# Shaping a Nanobody Against Bacterial Uridine Kinase

An aspartate at the end of a strand marked this site on bacterial uridine kinase. In the starting nanobody, two arginines paired with its charged side chain while the CDR3 loop hydrogen-bonded to its backbone. All structures and binding outcomes described here were predicted by computation, not measured.

Target sequence: MAADHPTTPAGGAPEARGRGSRTVILLAGASGSGKSRLAAATGCPRLNLDDFYHDGDHPDLPHTLGIVDWDDPRSWDGEAAVAVVVALCRTGVADVPVYDIGHNRRSGHRLVDLQDAPVLVAEGVFAPEVVGPLRASGVAMDAVYLDRSRTATLLRRFLRDVAERRKPLPVLVRRGLALWRAEPGIRARALALGCRPVSMAEATRAVKAARSDPAG

Starting nanobody, numbered sequentially along the chain: QVQLQESGGGLVQAGGSLRLSCAASGGTFSRLIMGWFRQAPGKEREFVAASRWSSGRTYYADSVRGRFTISRDNAKNTVYLEMNSLKPEDTAVYYCAASLRKYYITTLASEYDFWGQGTQVTVSS

Predicted structure:
């Protein structure tokens, strides 16, 4: 049998062997903040972290007031999300569940294949929850919270419109207050977990910078 | 605009083999994910197999893994589904589909952009 030819590299170059890893941009933000637009605007592959919710019949789901609390991180499979992000950053390929919100169950799969893309945008309300585990795994990452500096302005406009209409005041005020009260806590948790606040312009620049300086 | 035309369907006995073809025309194929779906009467359309044209990377439904093989012929712009060890439950209309999704091969029919007309496969017991 003919022996394989040696594949010794020419020259005295150091051990600069194939980098398999990529950078993940973890994008957190409140529901409705526009975080899904970042991947589209930059052309980067997108991972929707909301696909990692547990099935609705999962035995350890958290409850508040007798119903499943889907805002609690225990409703969401953070270990699976971390494993997929690590696999995508290291190998470029991972099998990802698809979650059917209407039936509260997983309904399919995607084989995600990043090909030669150097950056992955992983986005979702629970993105902050994986910052620590991803940092511990050593993947290159930048964790950001999409900060809507105009939230107070939008809330003031909402309350002004409510005052002009006058009805149904108690319901509209209660709902507006609940939304207003929830946003600072979501933001505070994201920052405490290691996300830095950014505008959409700053997030776009972070993606572009990561593309120009791929993880090595 | 990408156009897809299936052929090769027919009647076959259980345990037999059949090869489906999907001729693609009217576009640039190197960016496509090519997929096969099937639909039995009264059931939802279900994923069978898919392949990225450029790399040949494949993805199979568990029900067909090891029995079906997806392949392509670049010269003919044709995607094949080689079906072996056919079972009566494989009886369905088989559809060729194509997706412009850049970064993933999906099992969701709603994420495929172009569809053929379908070809009937009947597996008799």
């Amino acid at each position: 049998m003919a022996a394989d030819h040696p594949t010794t590299p020419a020259g005295g170059a150091p051990e600069a062997r194939g980098r398999g890893s990529r950078t993940v941009i973890l994008l957190a933000g409140a529901s409705g903040s526009g975080k899904s637009r970042l991947a589209a605007a930059t052309g980067c592959p997108r991972l929707n972290l909301d696909d990692f919710y547990h099935d609705g019949d999962h035995p350890d789901l958290p409850h508040t007031l007798g119903i499943v609390d889907w805002d609690d991180p225990r409703s969401w499979d953070g270990e699976a999300a971390v494993a997929v992000v690590v696999a995508l950053c290291r190998t470029g390929v991972a099998d990802v569940p698809v979650y059917d919100i209407g039936h509260n169950r997983r309904s399919g799969h995607r084989l995600v294949d990043l090909q030669d893309a150097p950056v992955l945008v992983a986005e979702g309300v629970f993105a902050p929850e994986v910052v620590g585990p991803l940092r511990a795994s050593g993947v290159a990452m930048d964790a950001v919270y999409l900060d809507r500096s105009r939230t107070a302005t939008l809330l003031r406009r909402f309350l002004r419109d409510v005052a002009e209409r006058r009805k149904p005041l108690p319901v509209l005020v209660r709902r507006g207050l609940a939304l207003w009260r929830a946003e600072p806590g979501i933001r505070a948790r994201a920052l405490a977990l290691g996300c830095r606040p950014v505008s959409m312009a700053e997030a776009t620049r972070a993606v572009k910078a990561a593309r120009s300086d791929p993880a090595g | 605009q990408v156009q897809l035309q299936e052929s090769g369907g027919g009647l076959v006995q259980a345990g037999g083999s059949l090869r489906l073809s999907c001729a693609a025309s009217g576009g640039t194929f190197s960016r496509l994910i090519m997929g096969w779906f099937r639909q039995a009467p009264g059931k939802e359309r279900e994923f069978v197999a898919a392949s990225r044209w450029s790399s040949g990377r494949t993805y199979y439904a568990d029900s067909v893994r090891g029995r079906f093989t997806i392949s392509r012929d670049n010269a003919k712009n044709t995607v094949y589904l080689e079906m072996n060890s056919l079972k009566p439950e494989d009886t369905a209309v088989y559809y060729c589909a194509a997706s412009l999704r850049k970064y993933y091969i999906t099992t969701l029919a709603s994420e495929y952009d172009f569809w053929g007309q379908g070809t009937q496969v009947t597996v008799s017991s």

That aspartate was the target's Asp113. The binder's CDR3 ran alongside its strand, with Tyr103, Ile105 and Thr107 making backbone hydrogen bonds to target Asp113, Leu111 and His109, respectively. Each trial modified the best design so far, called the parent sequence.

## 1. Arginine 57 to histidine, tyrosine 59 to glutamate, tyrosine 104 to leucine

Once these replacements were introduced, the predicted interaction weakened sharply. In CDR2, Arg57 had formed a salt bridge with target Asp113, and Tyr59 a hydrogen bond with target Asp95. In CDR3, Tyr104 had rested against target Arg110 and Val112.

The variant could not be placed reliably. Removing a positive charge and adding a negative one near two aspartates was plausibly unfavorable, but no single replacement could be blamed.

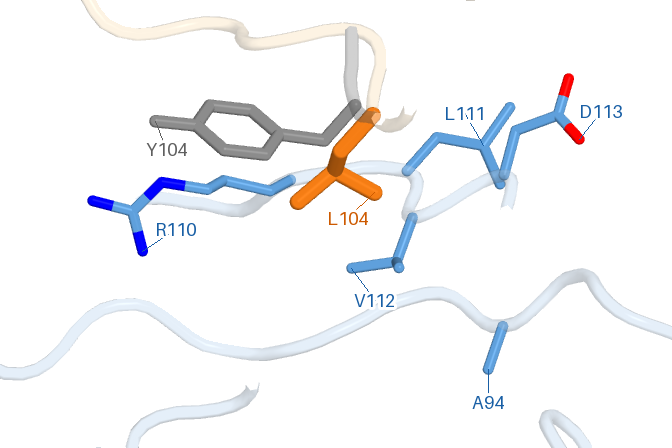
Tyrosine 104 to leucine, overlaid on the parent pose, with the old side chain gray, the new one orange and target residues, including Arg110 and Val112, blue. Only one of the repeated predictions is pictured each time, with dashes for its possible hydrogen bonds; the text counts only contacts that most of the models share.

## 2. Arginine 101 to tyrosine, lysine 102 to proline, glutamate 111 to aspartate

With these CDR3 replacements, the binder was expected to bind more tightly, and all three were carried forward. Arg101 had lacked a steady partner, whereas Tyr101 hydrogen-bonded to the backbone of target Arg46, as Tyr104 now did too. Pro102 only grazed target Gln115, to which Lys102 had made a backbone hydrogen bond, and Asp111 preserved the salt bridge with target Arg110.

The binder's Tyr103 lost its hydrogen bond to target Gly43. The new bonds to Arg46 may have outweighed the losses, though the credit belonged to the group.

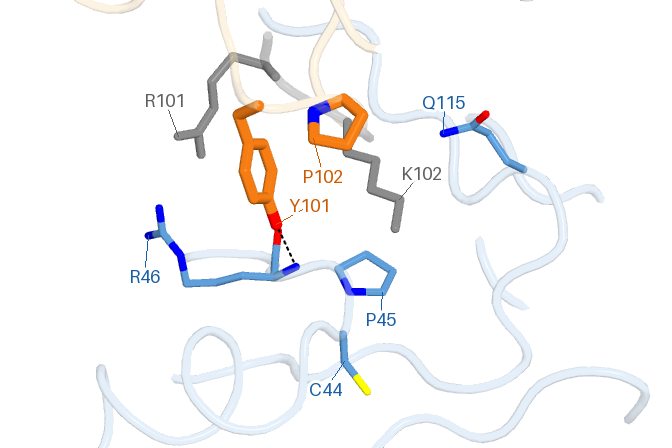
Lysine 102 to proline and arginine 101 to tyrosine, near target Pro45, Arg46 and Gln115.

## 3. Arginine 52 to glutamine, tyrosine 59 to leucine, tyrosine 103 to valine

Carrying these replacements, the binder was severely impaired in predicted binding relative to the parent sequence. Arg52 in CDR2 had paired with target Asp113, Tyr59 had hydrogen-bonded to target Asp95, and Tyr103 had nestled against target Pro45, Leu114 and Ala117. No dependable complex emerged. A charge and two phenolic rings had vanished together, so their contributions could not be separated.

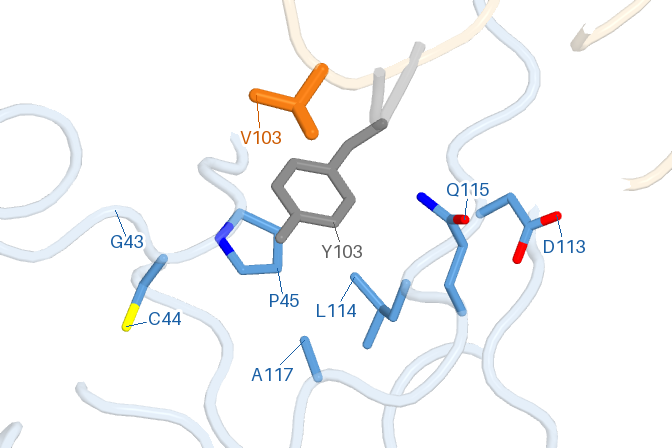
Tyrosine 103 to valine, overlaid on the parent pose beside target Pro45, Leu114 and Ala117.

## 4. Tyrosine 104 to isoleucine

This replacement was flagged for a large predicted loss of affinity. Tyr104 had lain against target Arg110 and Val112 while hydrogen-bonding to the backbone of target Arg46. With isoleucine, the binding position became uncertain. Isoleucine is nonpolar but has neither ring nor hydroxyl, suggesting that hydrophobicity alone was insufficient here, consistent with the leucine variant in trial 1.

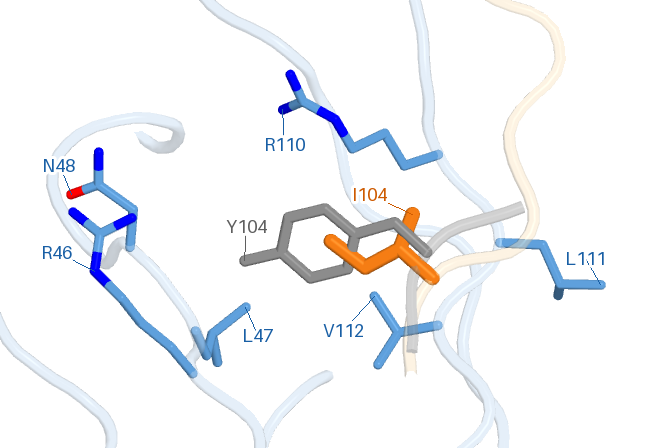
Tyrosine 104 to isoleucine, with target Arg46, Arg110 and Val112.

## 5. Isoleucine 105 to leucine

Once leucine was introduced, the modelled interaction strengthened, and the replacement joined the parent sequence. This CDR3 position kept its backbone hydrogen bond with target Leu111 but no longer packed against that residue. The contacts did not explain the gain. Moving the side-chain branch away from the backbone may have eased the fit.

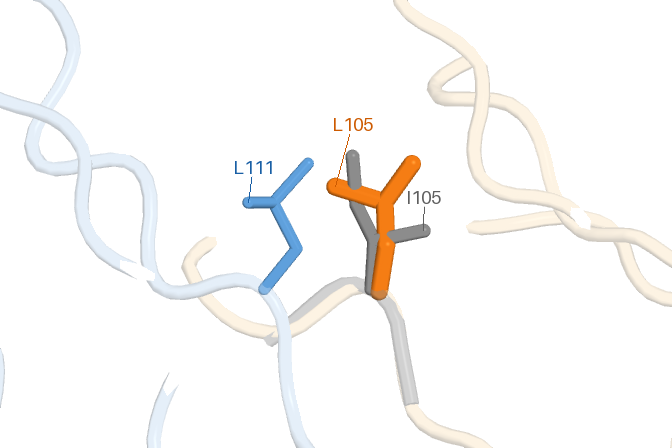
Isoleucine 105 to leucine, beside target Leu111.

## 6. Arginine 57 to tyrosine

With tyrosine here, the binder was expected to bind far less tightly. Arg57 had touched target Leu111 and formed a salt bridge with Asp113. Tyr57 instead met target Gly12, Ala13 and Pro14, and the binder shifted. Its Tyr59 lost hold of target Asp95 and Leu111, and its Thr106 left target Arg110. A neutral ring apparently could not replace the charge pair that helped orient CDR2.

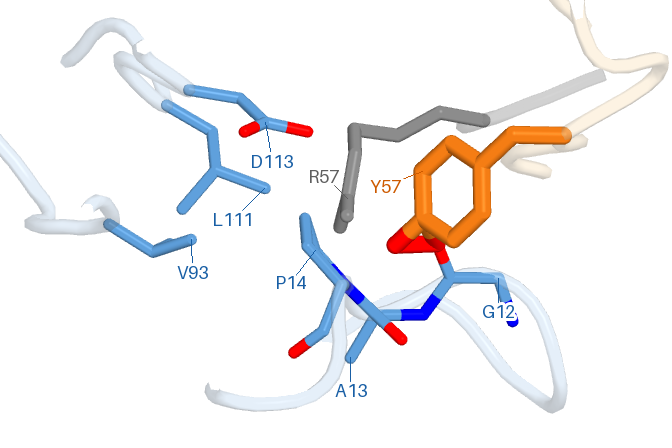
Arginine 57 to tyrosine, with target Gly12, Ala13, Pro14, Leu111 and Asp113.

## 7. Arginine 52 to lysine

Carrying lysine, the binder fell far below the parent sequence in predicted binding. Lys52 still touched target Gln115 but lacked arginine's contacts with Asp113. Its neighbors also loosened: Arg57 stopped packing against target Asp113, and Tyr59 lost target Asp95 as a hydrogen-bond partner and Leu111 as a packing partner. Since the charge was conserved, arginine's reach and flat guanidinium group probably supported the wider CDR2 arrangement.

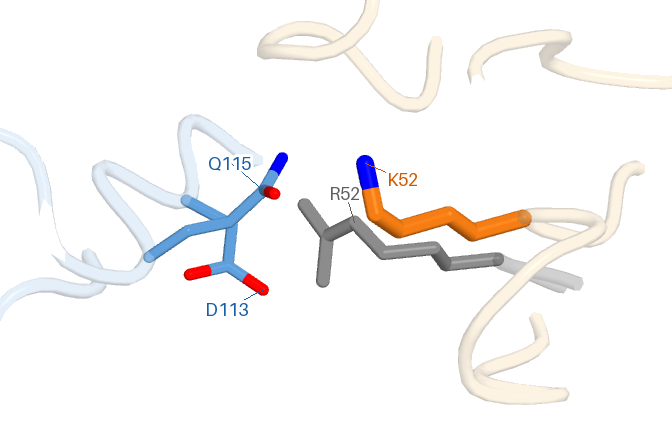
Arginine 52 to lysine, near target Asp113 and Gln115.

## 8. Tyrosine 103 to proline

The prediction for proline pointed to a large affinity loss. Tyr103 had contacted target Pro45 and Leu114 and shared a backbone hydrogen bond with Asp113, whereas the variant had no trustworthy placement. Proline lacks a backbone amide hydrogen and constrains the chain, so it may have disrupted strand pairing as well as removing the aromatic ring.

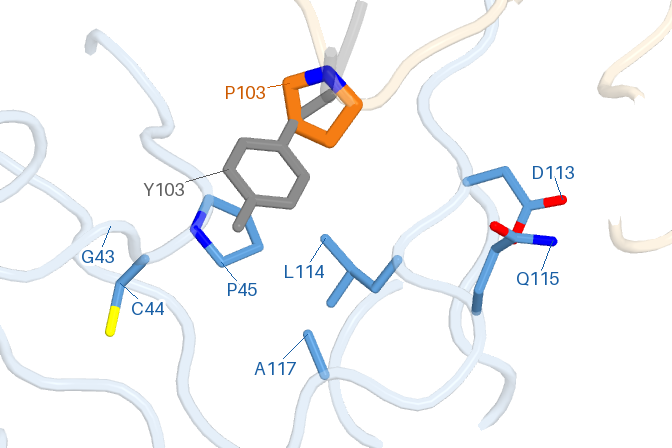
Tyrosine 103 to proline, with target Pro45, Asp113 and Leu114.

## 9. Threonine 106 to serine

Once serine was introduced, the computed interaction strengthened, and the replacement was kept. Thr106 in CDR3 had pressed against target Arg110, while Ser106 merely brushed His109 and Arg110. The binder's Arg52 gained a hydrogen bond to target Gln115 but gave up its packing and salt bridge with Asp113, so that particular bridge appeared dispensable. Removing a methyl group may have let the loop settle more comfortably.

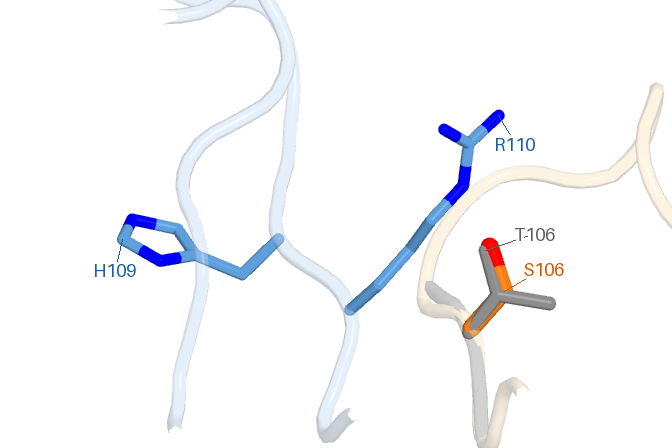
Threonine 106 to serine, beside target His109 and Arg110.

## 10. Serine 106 to asparagine

With asparagine, the binder was expected to bind much less tightly. Asn106 only skimmed target Arg110. Elsewhere in the binder, Arg52 regained its salt bridge with target Asp113 and Leu105 packed against target Leu111, while Tyr59 stopped packing against target Asp95. These contacts did not account for so large a decline, although the residues tried here suggested that the smallest fitted best.

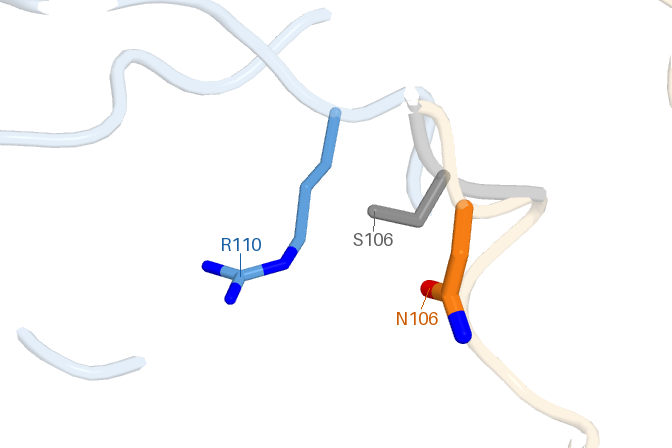
Serine 106 to asparagine near target Arg110, with the parent binder overlaid on the new pose.

## 11. Serine 54 to methionine, arginine 57 to histidine, aspartate 111 to leucine

Carrying these replacements, the binder was greatly impaired in modelled binding relative to the parent sequence. Ser54 in CDR2 had scarcely reached target Gln115, but Arg57 and Asp111 had formed salt bridges with target Asp113 and Arg110, respectively. The variant's position was unresolved. Losing both charge pairs was a likely cause, though the bulkier methionine could also have contributed.

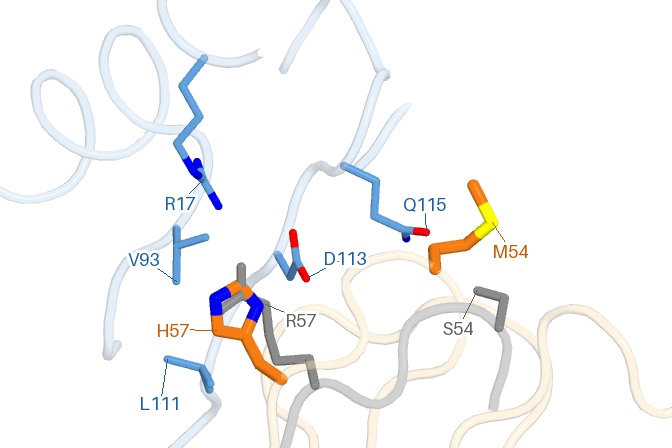
Arginine 57 to histidine and serine 54 to methionine, overlaid on the parent pose near target Leu111, Asp113 and Gln115.

## 12. Tyrosine 103 to aspartate, leucine 108 to tyrosine, aspartate 111 to glutamate

This CDR3 combination was flagged for a steep drop in predicted affinity. Tyr103 had covered target Pro45, Leu114 and Ala117, Leu108 had touched target Val98, and Asp111 had paired with target Arg110. No reliable arrangement was found. Glutamate had made that same salt bridge in the starting design, so suspicion fell more on the charge at 103 or the bulk at 108.

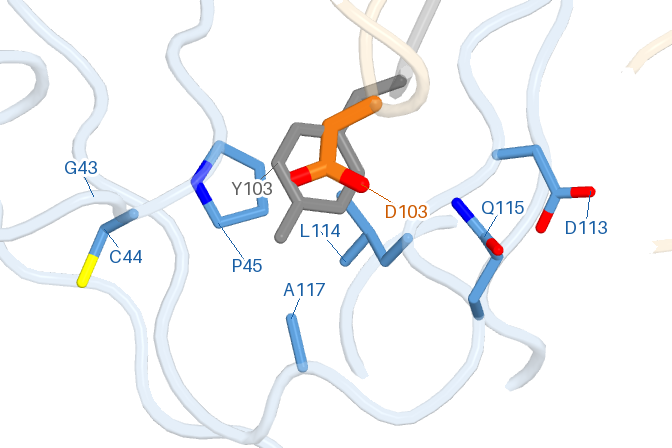
Tyrosine 103 to aspartate, overlaid on the parent pose beside target Pro45, Leu114 and Ala117.

## 13. Tyrosine 103 to tryptophan

Once tryptophan was introduced, the predicted interaction persisted essentially unaltered, and the parent sequence was retained. Trp103 kept the backbone bond with target Asp113 and the packing against Pro45 and Leu114, exchanging Ala117 for Cys44. The binder's Arg52 also re-engaged target Asp113. The patch seemed to accommodate a larger ring without rewarding it.

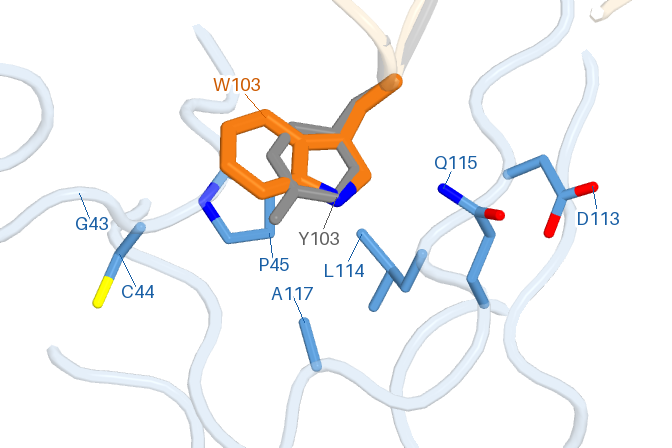
Tyrosine 103 to tryptophan, with target Cys44, Pro45, Asp113 and Leu114.

## 14. Tyrosine 103 to phenylalanine

With phenylalanine, the binder was expected to bind about as tightly, so tyrosine stayed. Phe103 lost contact with target Ala117 but preserved those with Pro45, Leu114 and the Asp113 backbone, while the binder's Tyr59 gained contact with target Arg110. The ring at 103 therefore appeared to matter more than its hydroxyl.

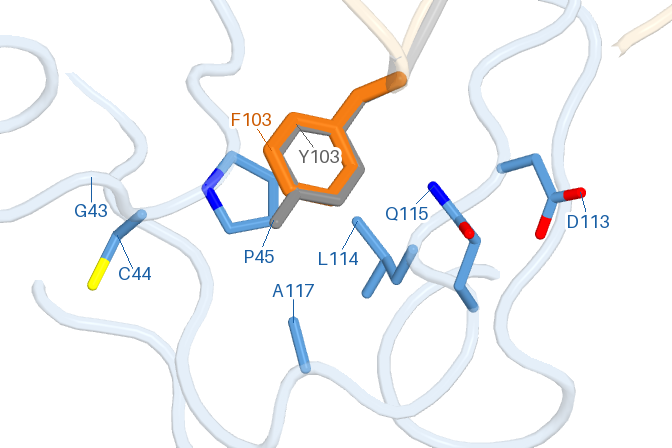
Tyrosine 103 to phenylalanine, with target Pro45, Asp113, Leu114 and Ala117.

## The final design and what the target favored

The best design came from trial 9 and was predicted to bind far better than the starting nanobody. It carried arginine 101 to tyrosine, lysine 102 to proline, isoleucine 105 to leucine, threonine 106 to serine and glutamate 111 to aspartate, all in CDR3.

Final sequence: QVQLQESGGGLVQAGGSLRLSCAASGGTFSRLIMGWFRQAPGKEREFVAASRWSSGRTYYADSVRGRFTISRDNAKNTVYLEMNSLKPEDTAVYYCAASLYPYYLSTLASDYDFWGQGTQVTVSS

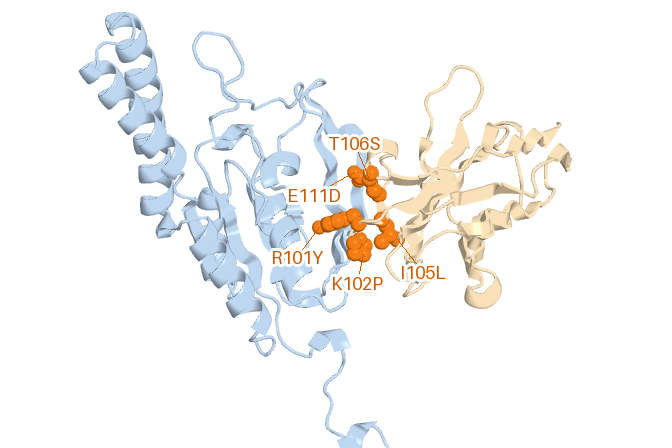
The final complex, with the target pale blue, the binder pale orange and side chains that differ from the start as orange spheres.

The predictions favored a CDR3 paired through its backbone with the target strand from His109 to Asp113, with leucine at binder position 105 and a small serine at 106. They favored an aromatic ring at 103 against target Pro45 and Leu114, and tyrosine at 104 reaching the backbone of target Arg46. The binder's Tyr101, Pro102 and Asp111 were supported as a group, with the acid facing target Arg110. In CDR2, the preferred arrangement had arginines at 52 and 57 by target Gln115 and Asp113, with Tyr59 bonded to target Asp95.

The predictions argued against replacing either arginine, even with lysine at 52, and against proline at 103, an aliphatic side chain at 104 or asparagine at 106.